A tryptophan on one of its helices is the landmark of the binding site on this target, a rubrerythrin diiron-binding domain-containing protein from Chloroflexota. The binder is a nanobody, numbered sequentially along its chain rather than by an antibody scheme.

Target sequence: MNQQDRTIAALFDRLIRGEKATQTFYLRLSEMFAHEPRAAEVWWKLAADEASHIHLLEQAREGLTAEQLAAPADPEFLRVARNAAAHSPEEGLAQVQTLEDAYQLAHATEHTEFNAVFEVVISELFPVAVQRPFVRSQLQEHVDRLGALEPPEWRYSVVAKRGTEGEK

Starting nanobody: QVQLVESGGGLVQAGGSLRLSCTASGRTSSILMMAWFRQAPGKEREFLATVDWSDGTTYYMDSVKGRFTISRDKGKNTVYLQMDSLKPEDTAVYYCTAIDFSFGLGEYWGQGTQVTVSS

All structures here are computed, and each effect on binding reflects how a prediction rates the interface, with nothing measured.

In the starting model, that tryptophan, the target's W44, is surrounded by the binder's A35, F37, F47, T50, T97 and I99. Each variant is built on the current lead, initially the starting nanobody, and compared with it.

## Variant 1: T97S

The binder's T97, in CDR3, packs against the target's W44. With T97S, the modelled interface is essentially unchanged, and the lead stays. Serine still touches W44, so threonine's methyl group seems to add little.

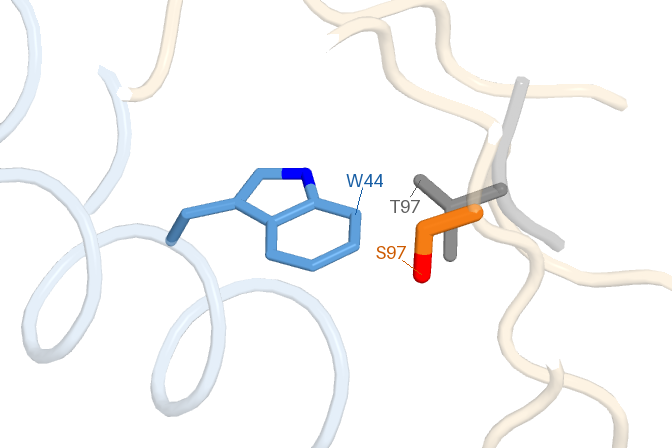
T97S beside the target's W44, with the old side chain gray, the new one orange and target residues blue. The close-ups each come from a single predicted structure, whose polar contacts are dashed; the discussion ignores those that don't recur across predictions.

## Variant 2: D55Q

D55Q replaces a CDR2 aspartate that has no consistent contact with the target. The variant comes out behind in the prediction and cannot be placed with confidence. Contacts do not explain this, though the aspartate may help shape its loop.

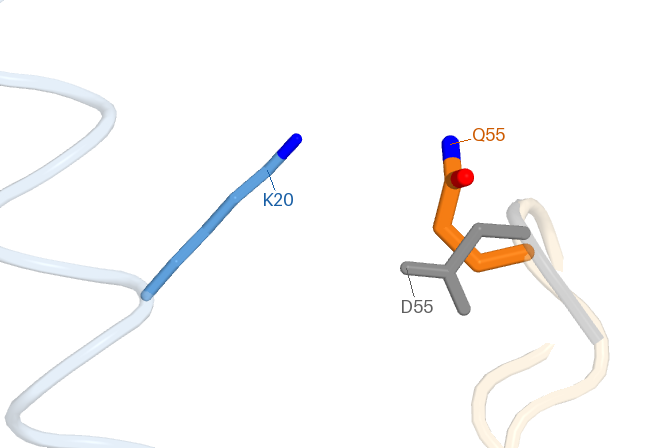
D55Q with the target's K20.

## Variant 3: F101Y

F101Y adds a hydroxyl to the CDR3 ring that rests on the target's H55 and L56. The modelled interface deteriorates sharply, leaving no reliable binding pose. The polar group may be hard to accommodate where the ring meets the helix.

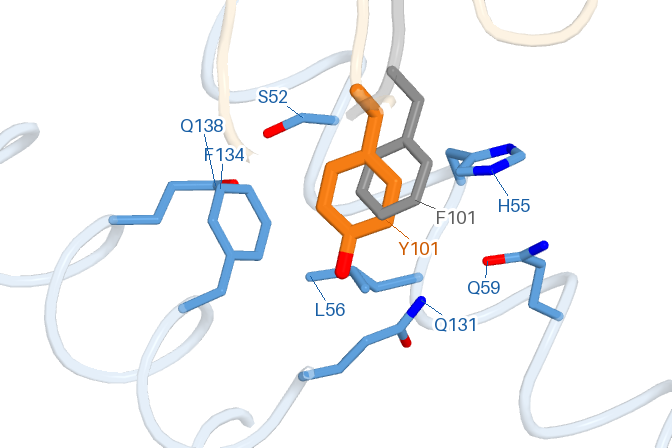
F101Y with nearby target residues, including H55, L56, Q59 and F134.

## Variant 4: L32I

The binder's L32, in CDR1, lies against the target's A51, S52 and H55. L32I comes out far behind in the prediction, with no trustworthy placement. Isoleucine is just as hydrophobic but branches closer to the backbone, which suggests that shape matters here.

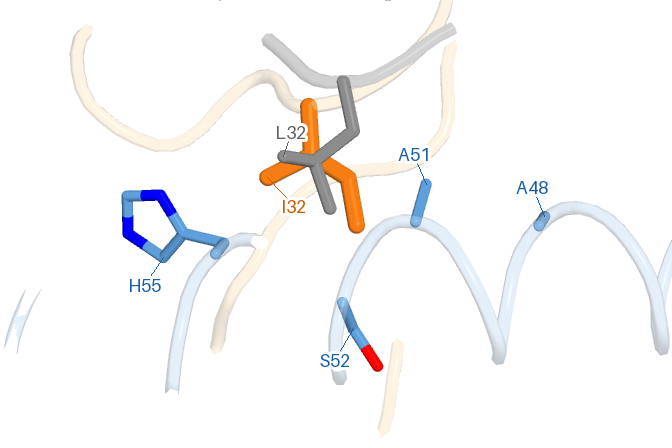
L32I with the target's A48, A51, S52 and H55.

## Variant 5: Y59S/F103W

Y59S shrinks a CDR2 residue touching the target's L27, while F103W enlarges a CDR3 residue touching its F134. The modelled interface improves greatly, and this variant becomes the current lead.

The new serine keeps the L27 contact and hydrogen-bonds to the target's E31, although the binder's M61 loses the target's S30 and E31. The tryptophan spreads across the target's L56, V130, F134, V135 and Q138. Covering this largely hydrophobic patch is a plausible source of the gain, but the two mutations are not tested separately.

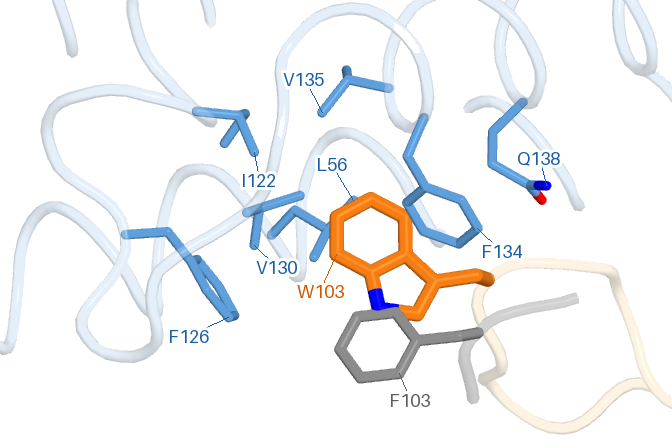
F103W among target residues including L56, V130, F134, V135 and Q138.

## Variant 6: L105I

In the current lead, L105 of CDR3 contacts the target's A48 and D49. L105I comes out about level in the prediction and is not kept. Isoleucine holds D49 and trades A48 for the target's S52, apparently an even exchange.

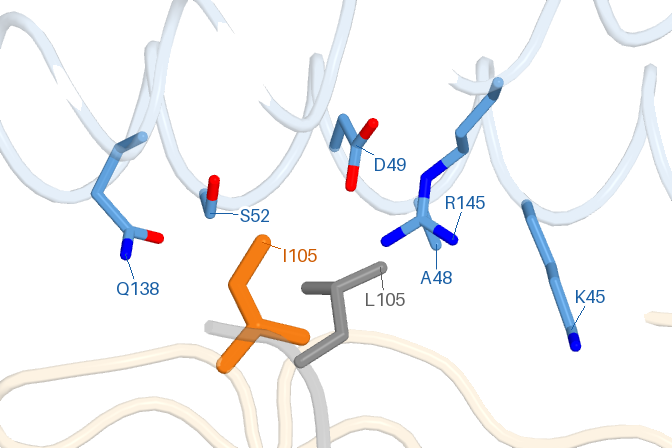
L105I with nearby target residues, including A48, D49 and S52.

## Variant 7: M33Y/L105D

M33Y alters a CDR1 residue lying on the target's A48 and A51, and L105D alters the leucine on its A48 and D49. Together they come out far behind in the prediction, without a dependable pose. A rigid tyrosine could crowd the alanines, and aspartate could repel D49. Either or both may be responsible.

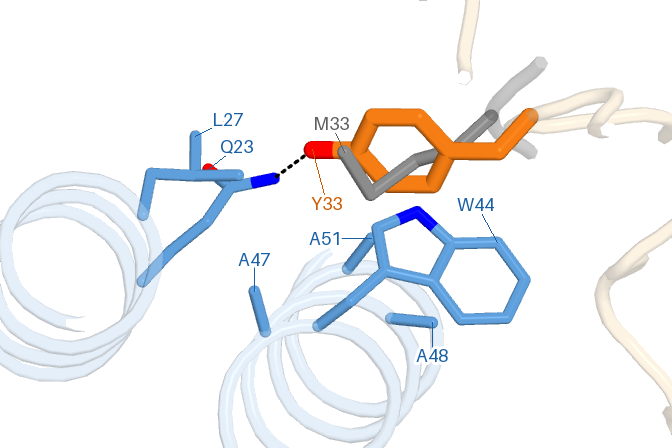
M33Y with nearby target residues, including W44, A48 and A51.

## Variant 8: L32I/L105Y

L32I returns at the contact with the target's A51, S52 and H55, paired with L105Y at the contact with its A48 and D49. The modelled interface deteriorates, so the lead stands.

Isoleucine keeps the leucine's partners, tyrosine only grazes the target's D49, F134, Q138 and R145, and the binder's W103 gains the target's F126. Variant 4 casts suspicion on L32I, but the tyrosine's share is unknown.

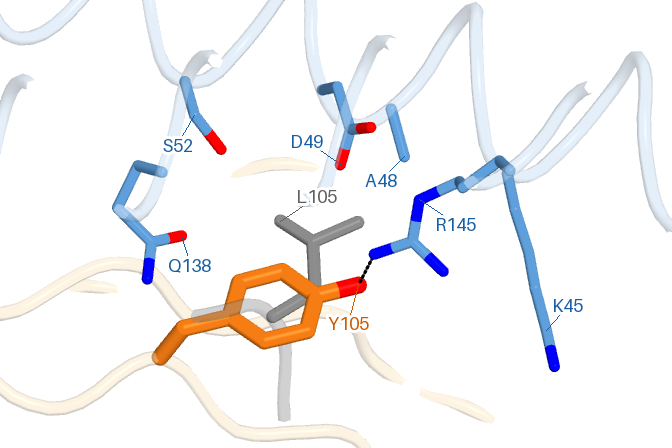
L105Y with nearby target residues, including D49, Q138 and R145.

## Variant 9: T50I/E107L

T50I replaces a CDR2 threonine that packs on and hydrogen-bonds to the target's W44. E107L replaces a CDR3 glutamate that forms a salt bridge with the target's K45, close to its like-charged E41. In the prediction the pair falls far behind, and its placement is uncertain. Neither new side chain can make the old polar interaction, which probably matters, though the two losses cannot be told apart.

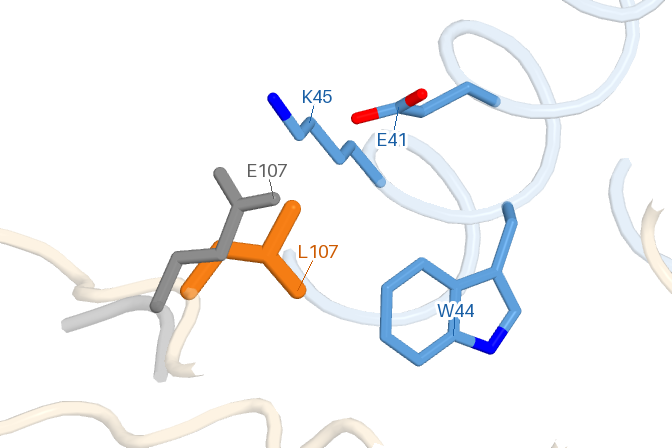
E107L with the target's E41, W44 and K45, the variant laid onto the earlier design's pose.

## Variant 10: S59T

The binder's S59 touches the target's L27 and hydrogen-bonds to its E31. S59T comes out ahead in the prediction and becomes the current lead.

Threonine only brushes L27, and the hydrogen bond is gone. The binder's M61 regains the target's S30 and E31, while its R45 moves near the like-charged K45 of the target. The benefit may come from better seating of the neighbouring framework more than from threonine's own contacts.

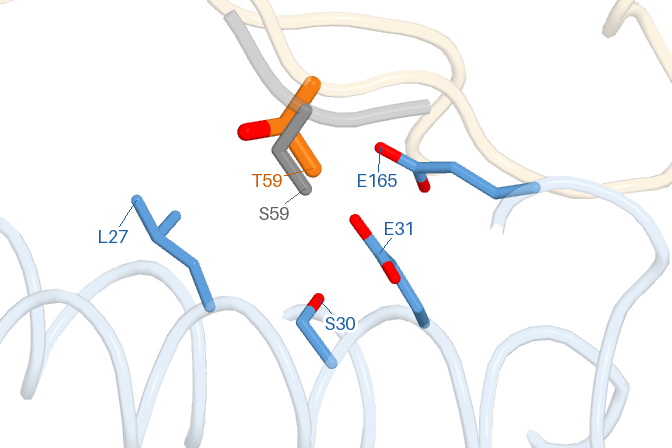
S59T with nearby target residues, including L27, S30 and E31.

## Variant 11: T59Y/L105Q

T59Y restores the original tyrosine where threonine skims the target's L27, and L105Q replaces the leucine on its A48 and D49. The modelled interface deteriorates markedly.

Tyrosine packs on L27, glutamine finds no lasting partner, and the backbone of the binder's G104 hydrogen-bonds to the target's Q138. Both earlier gains involved a small residue at binder position 59, so tyrosine's bulk may be unwelcome, but glutamine could also contribute.

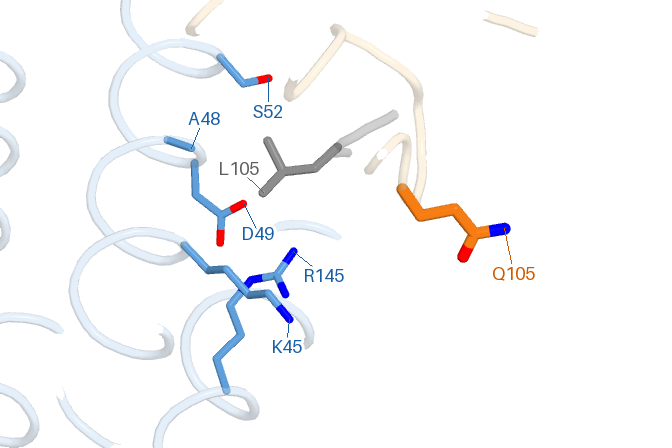
L105Q with nearby target residues, including A48, D49 and S52.

## Variant 12: L32I

L32I is now tried alone on the current lead, whose leucine still meets the target's A51, S52 and H55. It lands far behind in the prediction.

Isoleucine retains A51 and S52 but loses H55. The binder's T59 settles on the target's L27, and its E44 leaves the target's P37. Since variant 8 kept H55 and also trailed, a subtler mismatch in side-chain or loop shape seems likelier than that one lost contact.

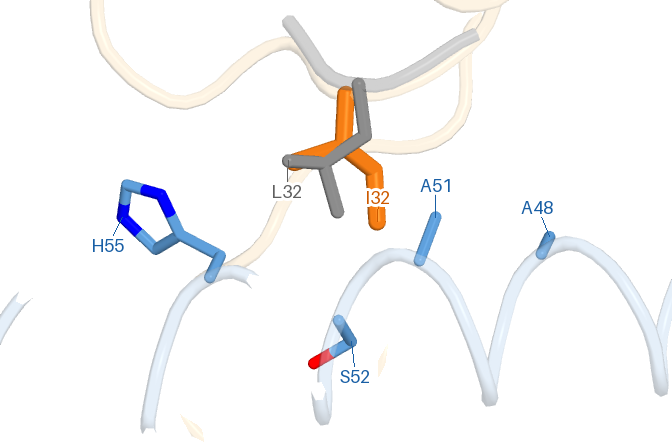
L32I on the current lead, with the target's A48, A51, S52 and H55.

## Variant 13: L105S

L105S puts a small polar residue in place of the leucine touching the target's A48 and D49. The modelled interface improves, and the mutation is carried into the current lead.

Serine makes no regular contact with the target, so the leucine's packing appears dispensable. Glutamine also lacked contacts in variant 11, so simply losing them is no clear explanation. A smaller residue may let CDR3 settle more comfortably.

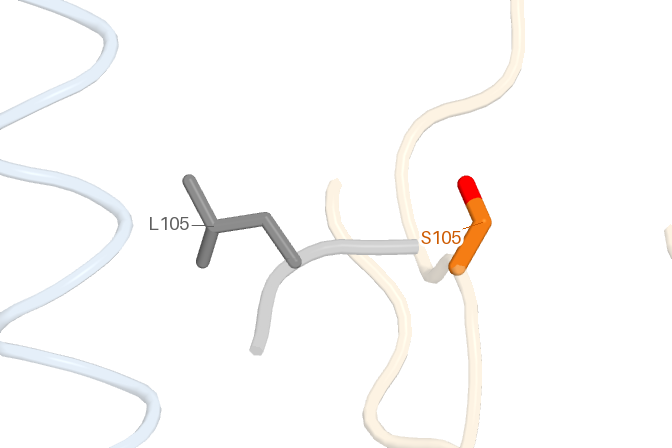
L105S, with the old binder laid onto the new pose and no target residue close enough to draw.

## Variant 14: M33F/E107Q

M33F changes the methionine on the target's A48 and A51, while E107Q neutralizes the glutamate paired with its K45 and near its E41. This variant comes out behind in the prediction.

Phenylalanine touches the target's W44 and A48 but not A51, and glutamine makes a hydrogen bond to K45 in place of the salt bridge. The binder's F47 and M61 lose the target's S30, and its T59 loses E31. The binder's D62 gains the target's A34 and a salt bridge to K161. The nanobody seems to shift, and either mutation could be the cause.

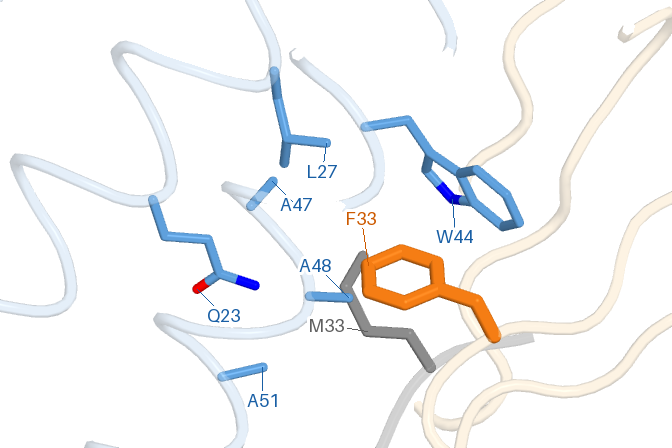
M33F with nearby target residues, including W44, A48 and A51.

## Variant 15: S102A

The binder's S102, in CDR3, has no persistent target contact. S102A leaves the modelled interface much as it was and is not adopted. Alanine also stays clear of the target, and a new backbone hydrogen bond from the binder's G104 to the target's Q138 brings no evident benefit.

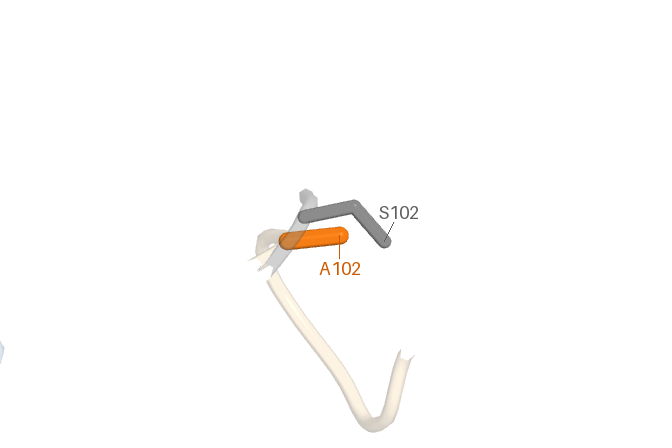
S102A, with no target residue close enough to draw.

## Variant 16: L32E/F101M

L32E introduces a charge against the target's A51, S52 and H55, and F101M removes the ring on its H55 and L56. The modelled interface deteriorates severely, and no convincing pose emerges. Burying a carboxylate and losing a flat packing surface could each be costly, but their effects are not separated.

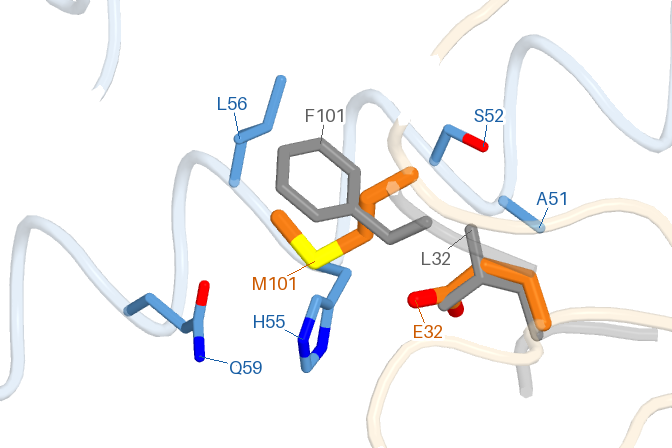
L32E/F101M with the target's A51, S52, H55, L56 and Q59.

## Variant 17: I99V

I99V shortens a CDR3 side chain that sits on the target's W44 and A48. The prediction puts it roughly even with the lead, which is retained. Valine reaches the same partners, so the extra carbon appears unnecessary.

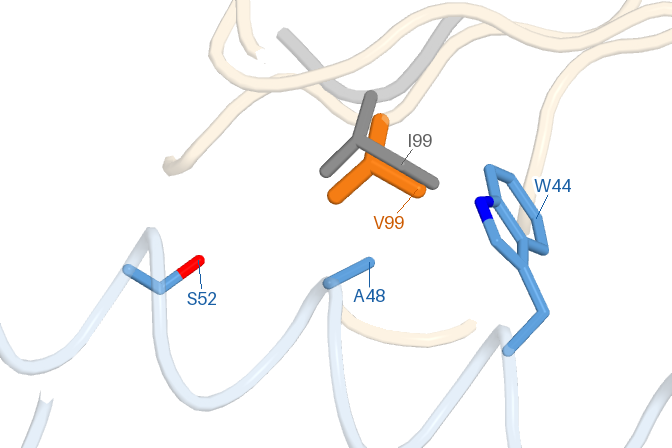
I99V with the target's W44, A48 and S52.

## Variant 18: F101I

F101I swaps the ring on the target's H55 and L56 for a branched aliphatic group. It comes out behind in the prediction and is dropped. Isoleucine keeps those partners and adds the target's S52, but probably matches the surface less well than a flat, nonpolar ring.

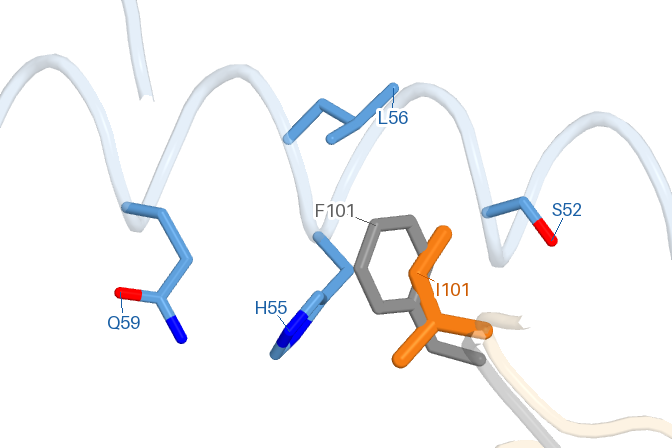
F101I with the target's S52, H55, L56 and Q59.

## The resulting design

The best design is variant 13, carrying Y59T/F103W/L105S. It comes out far ahead of the starting nanobody in the prediction, with a confidently modelled interface.

Final sequence: QVQLVESGGGLVQAGGSLRLSCTASGRTSSILMMAWFRQAPGKEREFLATVDWSDGTTTYMDSVKGRFTISRDKGKNTVYLQMDSLKPEDTAVYYCTAIDFSWGSGEYWGQGTQVTVSS

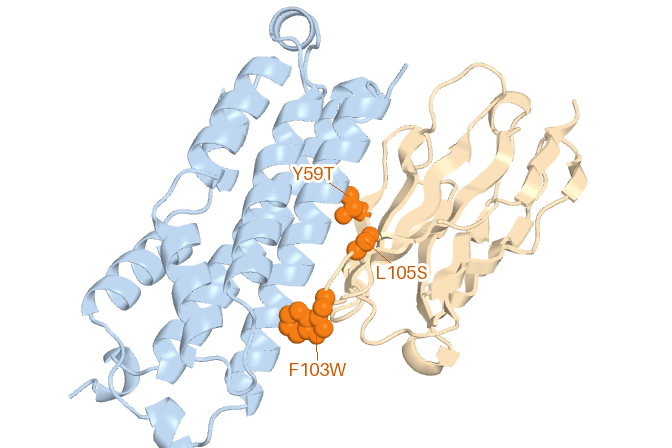
The final complex, with the target pale blue, the binder pale orange and side chains that differ from the start as orange spheres.

## What this target wants

The predictions favor keeping the target's W44 enclosed by the binder's A35, F37, F47, T50, T97 and I99, with T50 supplying a hydrogen bond. Serine at binder position 97 or valine at 99 serves about equally well.

Further along that helix, they favor the binder's L32 on the target's A51, S52 and H55, and its F101 on H55 and L56. Even close substitutes fare worse: isoleucine at either position, or tyrosine at 101. The binder's W103 covers the hydrophobic patch of the target's L56, V130 and F134, although its gain came jointly with a change at position 59.

At the edges, the predictions favor small polar residues: threonine at binder position 59, near the target's E31, and serine at 105, which needs no contact of its own. The best model also has salt bridges from the binder's E107 to the target's K45 and from the binder's R45 to the target's E41, plus a hydrogen bond from the binder's D52 to the target's Q23.

The binder's D55 is best left alone despite its lack of contacts. Aromatics in place of its M33, replacements for T50 or E107, and aspartate, glutamine or tyrosine at 105 all appear in variants predicted to be weaker, though only alongside other mutations.